# Designing a helical minibinder against a bacterial DinB family protein

The site on this bacterial DinB family protein posed a problem of mixed chemistry. Its exposed leucines, isoleucines and methionines lay among histidines, amides and charged groups, so a binder had to cover hydrophobic surface without stranding polar atoms. All structures and changes in binding described here were predicted by computation, and none was checked by experiment.

Target sequence: MSMLPMLKRLLHHDLWANRRAIDMSRALPEESERCRKLMAHILTSKKMWLGRIHDTPDGKLDSWPDLSWNEVEDLLAEMNLAVPAYLDSLTEDDMPRVISYVNPKGMHISVRLGDILTHSMLHGQYHRAQVASSVREAGGEPVMTDLIVMAIGELKAEQGG

Starting 69-residue binder: NSEEADELAEEIISMQEELYIMAEAYFERYENGEDDIDGEEFEESIEEINELLQEIYEKVQEYMKLASS

The two are predicted to dock like this:
């Protein structure tokens, strides 16, 4: 059961979806604090997970920071480089490696690397649904970020002329 | 055919929504220790989530074949 090809597909989706979620949020005529905080959370959580994987201070980041949109865009660019580079460094033999860290409650947690990466990719979509809902409530035009929407678009591009 | 592909796409969207909600809720509970879930219970739940994710992935591949014909 190969995890890495599936993770790389999920990563491709996550990058595509984050761009769309930020764009629909920023298209609102009035800034949405909720959308901004949700996007900051999604991206900071990725950085936090890389910190936990690499045992750096980033593993202790506040996962709900109050970032400006410019800071969100900078963090998106940073994660769009760091996460793919990390996945490209892995093989299937890395998936069962146990990562240990101390959570904010002081509990010792152990999780396999493959499961951390899977969670990190899925975590964004949960919150992007909240972004879409907030855009709709604000009177904007929500955009779907589901995996199937990306697949449809890719198929059309392959056939398009 | 296009009707079959459209129905599959709707199923995939529904399965994805369920997957993301379930996975986030469970991982958050485990990491925060809210239900005293031990490592074995966590591993079993992650396996269930990974199986559903694999099923969705396979259905996306099926969709692409149906839609490209």
């Amino acid at each position: 059961m190969s995890m890495l090809p599936m993770l790389k597909r999920l990563l491709h989706h996550d990058l595509w979806a984050n761009r769309r979620a930020i764009d629909m949020s920023r298209a609102l005529p009035e800034e949405s604090e909720r959308c901004r905080k949700l996007m900051a959370h999604i991206l900071t959580s990725k950085k936090m997970w890389l910190g936990r994987i690499h045992d750096t201070p980033d593993g202790k980041l506040d996962s709900w920071p109050d970032l400006s949109w410019n800071e969100v865009e900078d963090l998106l660019a940073e994660m769009n480089l760091a996460v793919p580079a990390y996945l490209d460094s892995l093989t299937e033999d890395d998936m069962p490696r146990v990562i240990s860290y101390v959570n904010p409650k002081g509990m010792h947690i152990s999780v396999r690397l493959g499961d951390i990466l899977t969670h990190s990719m899925l975590h964004g979509q949960y919150h992007r649904a909240q972004v879409a809902s907030s855009v709709r409530e604000a009177g904007g035009e929500p955009v779907m970020t589901d995996l199937i929407v990306m697949a449809i678009g890719e198929l059309k591009a392959e056939q398009g002329g | 055919n296009s009707e079959e592909a459209d129905e599959l796409a709707e199923e995939i969207i529904s399965m994805q929504e369920e997957l993301y909600i379930m996975a986030e809720a469970y991982f958050e509970r485990y990491e925060n220790g809210e239900d005293d879930i031990d490592g074995e219970e966590f591993e079993e739940s992650i396996e269930e989530i990974n199986e559903l994710l694999q099923e969705i992935y396979e259905k996306v591949q099926e969709y692409m074949k149906l839609a490209s014909s």

Mutations were always made in the binder, on the working design, meaning the best one up to that point.

## 1. p.Glu24Pro and p.Leu53Tyr

Predicted affinity fell with p.Glu24Pro and p.Leu53Tyr, and the starting design was kept. Binder Glu24 had rested against target His123 and Tyr126, and binder Leu53 against target Met6 and Leu10. The variant could not be placed reliably, leaving its contacts unknown. Proline may have disturbed the first helix, or tyrosine may have been too bulky.

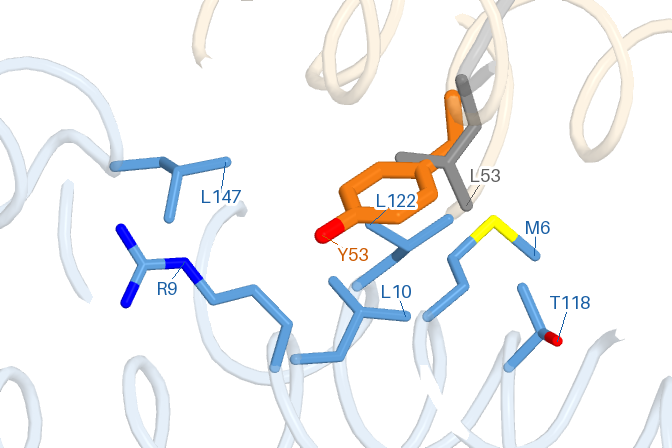
The p.Leu53Tyr mutation, with the old side chain in gray, the new one in orange and target residues, including Met6, Arg9 and Leu10, in blue. These views use one predicted model apiece and draw its polar contacts as dashes; the text counts only contacts that most of the models share.

## 2. p.Gln16Glu and p.Gln54Met

With p.Gln16Glu and p.Gln54Met, predicted affinity rose sharply, and this became the working design. In the binder's first helix, Gln16 had hydrogen-bonded to the backbone of target Leu147. Glutamate bonded to the backbones of both target Leu147 and Ile148, perhaps offsetting the nearby negative charge of target Asp146. In the second helix, binder Gln54 had only grazed target Met6, whereas methionine made hydrophobic contact with target Met1 and Met6. Either mutation could have supplied the gain.

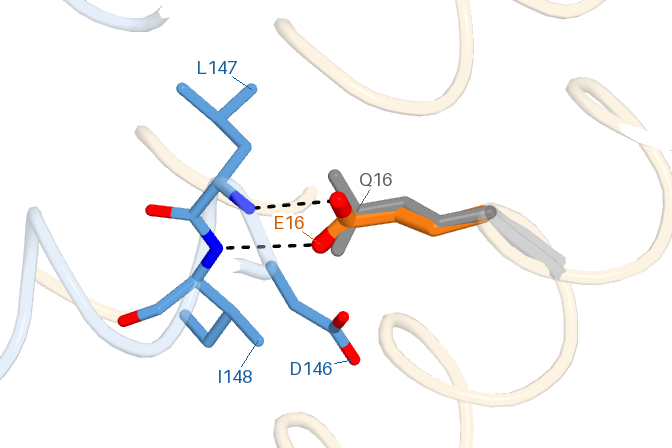
The p.Gln16Glu mutation beside target Asp146, Leu147 and Ile148.

## 3. p.Phe27Tyr and p.Val60Leu

The pair p.Phe27Tyr and p.Val60Leu was predicted to impair binding and was dropped. Binder Phe27 had lain against target Trp49, Val111 and His119. In a shifted pose, tyrosine met target His119 and His123, and hydrogen bonds to target Ser110 and Asn103 disappeared elsewhere. Binder Leu60 reached beyond target Leu147 to Ile148 and Ala151, but this extra packing apparently did not compensate.

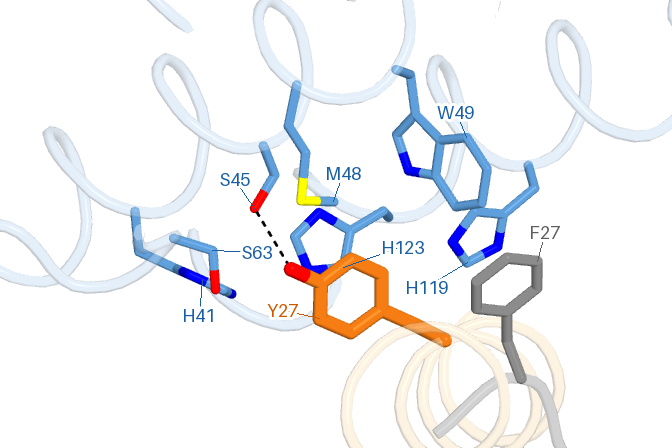
The p.Phe27Tyr mutation with target Trp49, His119 and His123, the old binder overlaid on the new pose.

## 4. p.Glu16Asp and p.Leu19Ile

The design carrying p.Glu16Asp and p.Leu19Ile was far inferior by the score and was discarded. Binder Asp16, one methylene shorter than glutamate, lost the backbone hydrogen bonds to target Leu147 and Ile148 yet stayed near target Asp146. It plausibly retained the repulsion without the compensation. Binder residue 19 contacted target Leu122 both before and after.

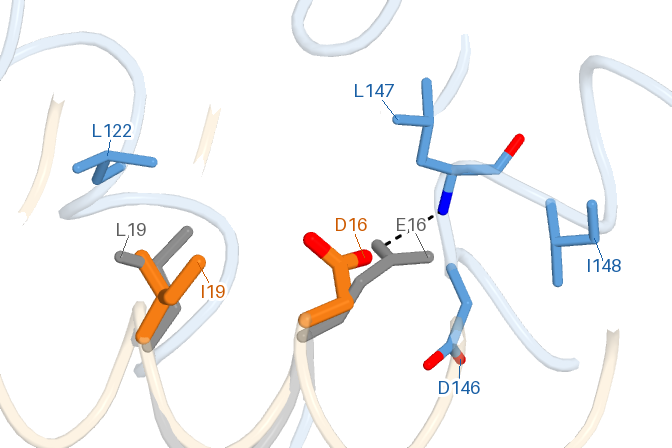
The p.Glu16Asp and p.Leu19Ile mutations with target Leu122, Asp146, Leu147 and Ile148.

## 5. p.Glu31Gln and p.Tyr57Ser

Predicted affinity decreased steeply after p.Glu31Gln and p.Tyr57Ser, so neither was kept. Binder Glu31 had formed a salt bridge with target Arg52 and hydrogen bonds with target Tyr101 and Asn103; the neutral glutamine found no lasting partner. Binder Tyr57 had covered target Met6, Arg9, Leu10 and Leu147, of which the small serine merely brushed Met6. The pose moved, and both losses may have mattered.

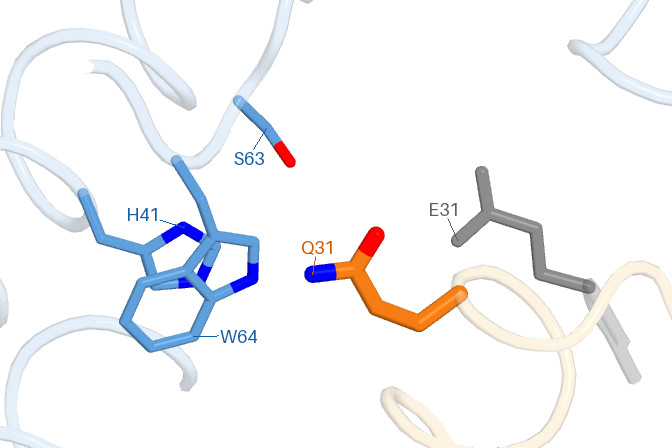
The p.Glu31Gln mutation with target His41, Ser63 and Trp64, the old binder overlaid on the new pose.

## 6. p.Ala9Asn and p.Tyr20Gln

Introducing p.Ala9Asn and p.Tyr20Gln left predicted affinity about level, and the working design stood. Binder residue 9 remained at the fringe of target Ile148. Binder Gln20 only skimmed target Gln125 and Tyr126, where tyrosine had packed. As the pose shifted, the binder gained contacts around target His119 and Leu122 and lost others at target Trp49, Met144 and Ile148, possibly an even trade.

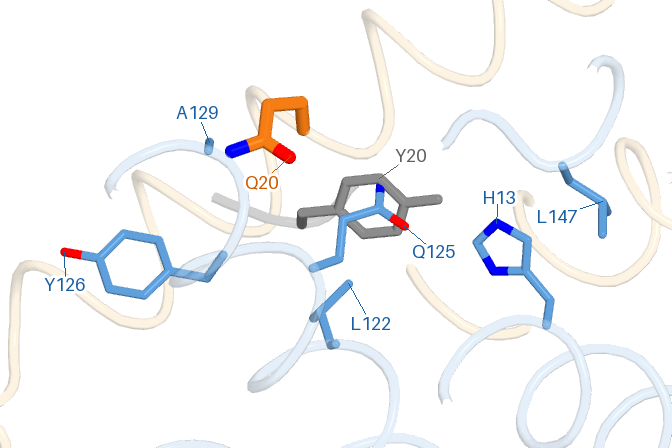
The p.Tyr20Gln mutation near target Gln125, Tyr126 and Ala129.

## 7. p.Glu16Val and p.Glu43Gln

Together, p.Glu16Val and p.Glu43Gln were predicted to impair binding severely and were not retained. No dependable model of the complex emerged, so any explanation was tentative. A valine side chain could not reproduce the hydrogen bonds of binder Glu16, and glutamine lacked the charge with which binder Glu43 had paired with target Arg112.

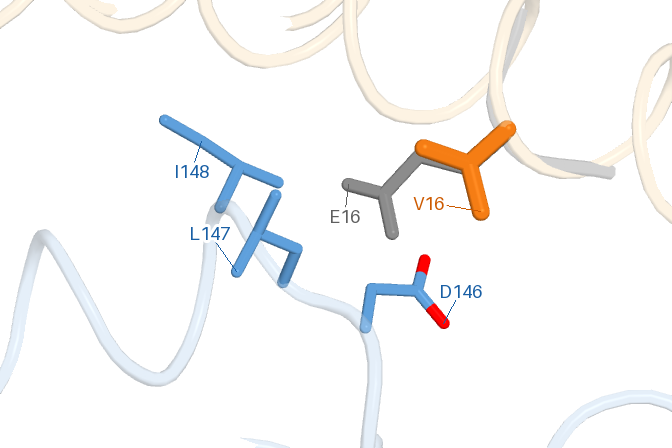
The p.Glu16Val mutation with target Asp146, Leu147 and Ile148, the variant overlaid on the earlier design's pose.

## 8. p.Tyr20Asn and p.Ile37Leu

Predicted affinity increased with p.Tyr20Asn and p.Ile37Leu, and both entered the working design. Binder Asn20 replaced aromatic packing with a hydrogen bond to target Gln125. In the binder's loop, Ile37 had lacked a stable contact, whereas leucine settled against target Trp49, Val111 and His119. The pose adjusted, taking binder Phe27 off target Trp49 and letting binder Tyr26 hydrogen-bond to target His119. The polar pairings and the loop packing may both have helped.

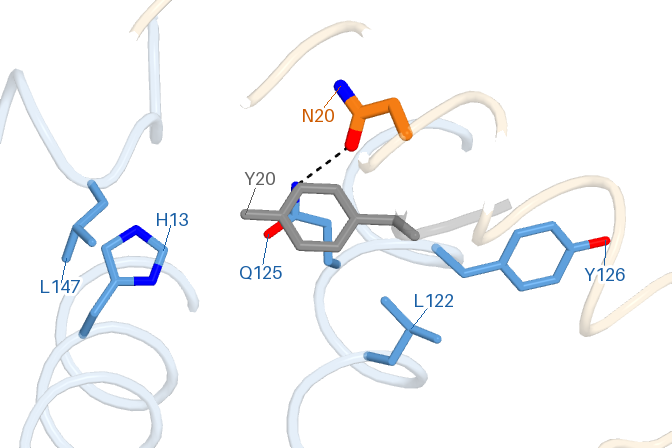
The p.Tyr20Asn mutation near target Leu122, Gln125 and Tyr126.

## 9. p.Ala23Ser and p.Asp38Ser

The design with p.Ala23Ser and p.Asp38Ser was roughly equivalent by the score and was not adopted. Binder Ser23 sat against target Leu122 as alanine had, suggesting that either small residue fitted. Binder residue 38 left target Ile109 for a glancing contact with target Ser110, while binder Asp36 picked up target Met107.

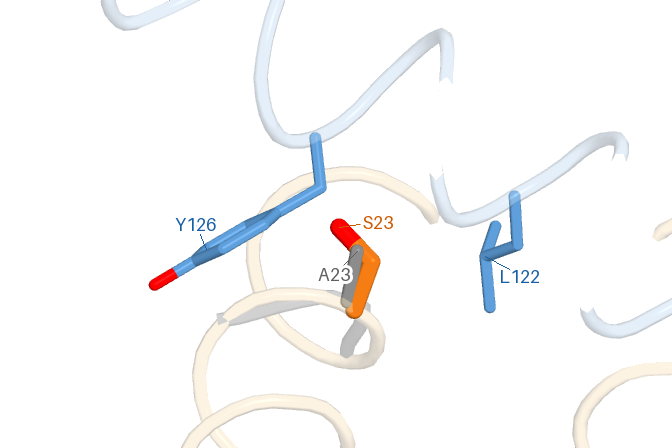
The p.Ala23Ser mutation beside target Leu122 and Tyr126.

## 10. p.Leu19Val and p.Glu34Asp

After p.Leu19Val and p.Glu34Asp, predicted affinity fell, leaving the working design unchanged. The shorter binder Val19 scarcely reached target Leu122, which leucine had covered. Binder residue 34 lost the hydrogen bond from its backbone to target His119, and binder Tyr26 lost its bond to the same histidine. Looser contact along this target helix was a likely cause.

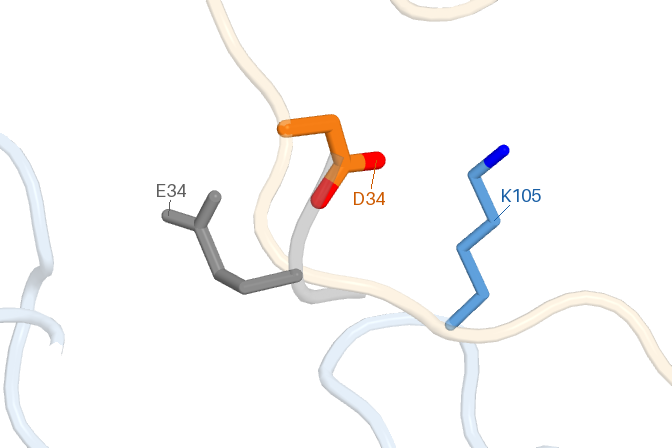
The p.Glu34Asp mutation with target Lys105, the old binder overlaid on the new pose.

## 11. p.Phe27Lys and p.Asp35Leu

A large decrease in predicted affinity followed p.Phe27Lys and p.Asp35Leu, and both were dropped. Binder Phe27 had spanned target His119, Leu122, His123 and Tyr126, of which lysine kept only Tyr126. Binder Leu35 could not maintain aspartate's salt bridge to target Arg52. Putting charge on a packing surface and removing it from an ion pair could each have been costly.

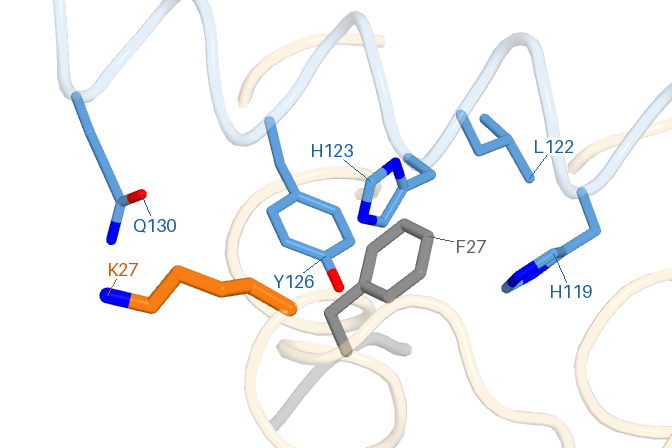
The p.Phe27Lys mutation with target His119, Leu122, His123 and Tyr126.

## 12. p.Leu19Ile and p.Asn20Ala

Combining p.Leu19Ile and p.Asn20Ala gave a design much inferior by the score, which was set aside. Binder Ala20 touched target Gln125 and Tyr126 but had no amide for hydrogen bonding, and binder Ile19 hardly met target Leu122. The pose changed, and binder Tyr26 came away from target His119 and Leu122, suggesting that the cost extended beyond the mutated positions.

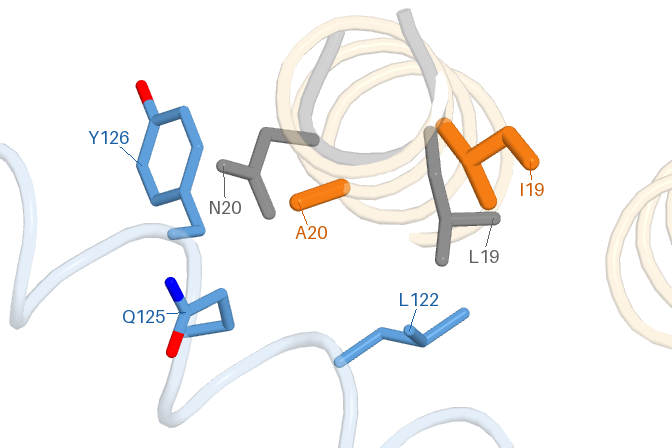
The p.Asn20Ala and p.Leu19Ile mutations with target Leu122, Gln125 and Tyr126, the old binder overlaid on the new pose.

## 13. p.Glu16Ser, p.Ala23Ile and p.Tyr63Trp

The mutations p.Glu16Ser, p.Ala23Ile and p.Tyr63Trp were predicted to impair binding greatly, and none was kept. Binder Ser16 held none of glutamate's contacts. Binder Ile23 spread from target Leu122 onto Gln125 and Tyr126, while binder Leu19 and Tyr26 lost that leucine, possibly through crowding. Binder Trp63 kept target Ile152 but exchanged target Ile148 for Ala151 and Leu155. The added bulk apparently could not replace the lost hydrogen bonds.

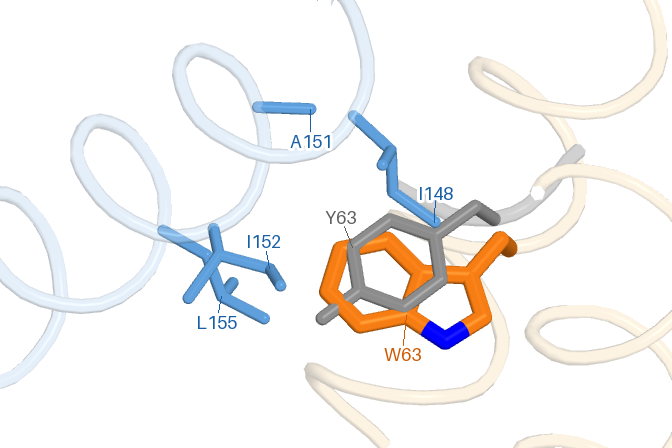
The p.Tyr63Trp mutation with target Ile148, Ala151, Ile152 and Leu155.

## 14. p.Glu16Arg and p.Glu34Asp

Predicted affinity was essentially unchanged by p.Glu16Arg and p.Glu34Asp, so the working design remained. Binder Arg16 gave up the bonds to the target backbone but formed a salt bridge with target Asp146, plausibly another way to satisfy this loop. Binder Asp34 hydrogen-bonded to target His127, replacing the earlier link to target His119.

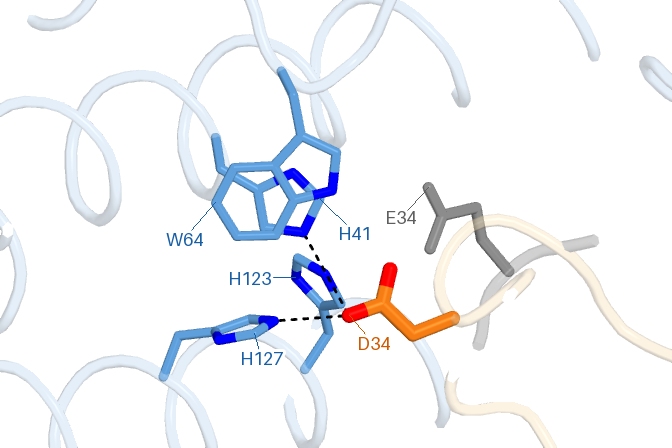
The p.Glu34Asp mutation with target His41, Trp64, His123 and His127, the old binder overlaid on the new pose.

## 15. p.Ile46Met, p.Leu53Pro and p.Ser68Asp

With p.Ile46Met, p.Leu53Pro and p.Ser68Asp, predicted affinity fell heavily, and the design was abandoned. Binder Leu53 had engaged target Met6, Leu10 and Met121; proline retained only Met121 and probably strained the second helix. Binder Met46 preserved contact with target Asp115 and Thr118, and binder Asp68 leaned on target Leu155. Proline was the likeliest cause, although it was not tested alone.

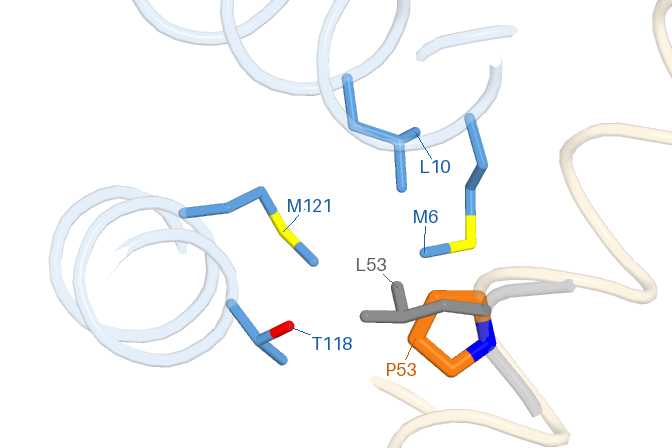
The p.Leu53Pro mutation with target Met6, Leu10, Thr118 and Met121.

## 16. p.Ile12Ser, p.Phe27Met and p.Phe42Leu

The set p.Ile12Ser, p.Phe27Met and p.Phe42Leu was predicted to improve binding and was carried forward. Binder Met27 covered target His119, Leu122, His123 and Tyr126 as phenylalanine had, so a ring seemed unnecessary. Binder Ser12 largely withdrew from target Ile148, and binder Leu42 left target Val111 and Asp115. Binder Glu16 traded its bond to target Ile148 for one to target Gln125, and binder Ile13 and Tyr30 gained target Met144 and His119, respectively. These mixed changes did not clearly explain the improvement.

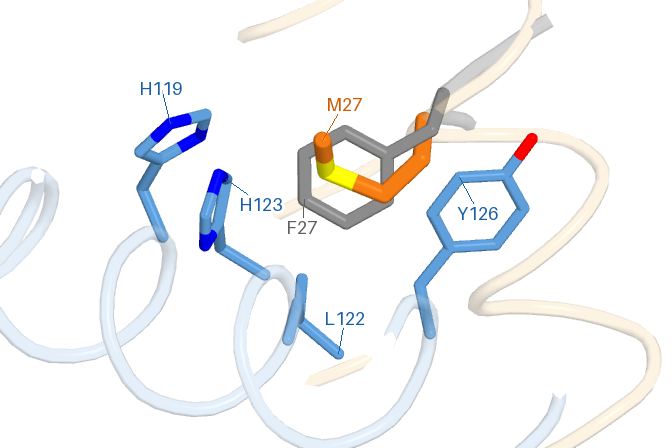
The p.Phe27Met mutation with target His119, Leu122, His123 and Tyr126.

## The resulting binder

Design 16 was the best overall, with predicted affinity far above the start and a confidently modelled interface. It carried p.Ile12Ser, p.Gln16Glu, p.Tyr20Asn, p.Phe27Met, p.Ile37Leu, p.Phe42Leu and p.Gln54Met.

Final sequence: NSEEADELAEESISMEEELNIMAEAYMERYENGEDDLDGEELEESIEEINELLMEIYEKVQEYMKLASS

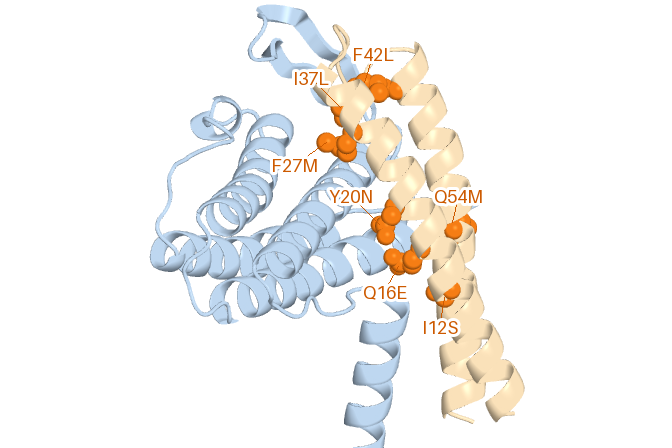
The whole final complex, with the target in pale blue, the binder in pale orange and side chains differing from the start as orange spheres.

## What the predictions favored

Because mutations always came in groups, preferences at single positions remained inferences. The predictions favored a long, charged side chain at binder position 16, either glutamate bonding to the backbone at target Leu147 or, about equally, arginine pairing with target Asp146. At binder position 20 they favored asparagine, bonded to target Gln125.

Hydrophobic packing surrounded these polar contacts. Methionine or phenylalanine suited binder position 27, beside Tyr26, over target His119 and Leu122, and leucine suited binder position 37 against target Trp49 and Val111. Binder Leu53, Met54 and Tyr57 covered the patch around target Met6, while binder Val60, Tyr63 and Met64 covered the stretch from target Leu147 to Leu155.

The predictions disfavored binders with short side chains at 16, β-branched residues at 19, alanine at 20, lysine or tyrosine at 27, serine at 57, mutations that removed the charged partners of target Arg52 or Arg112, or proline within either helix.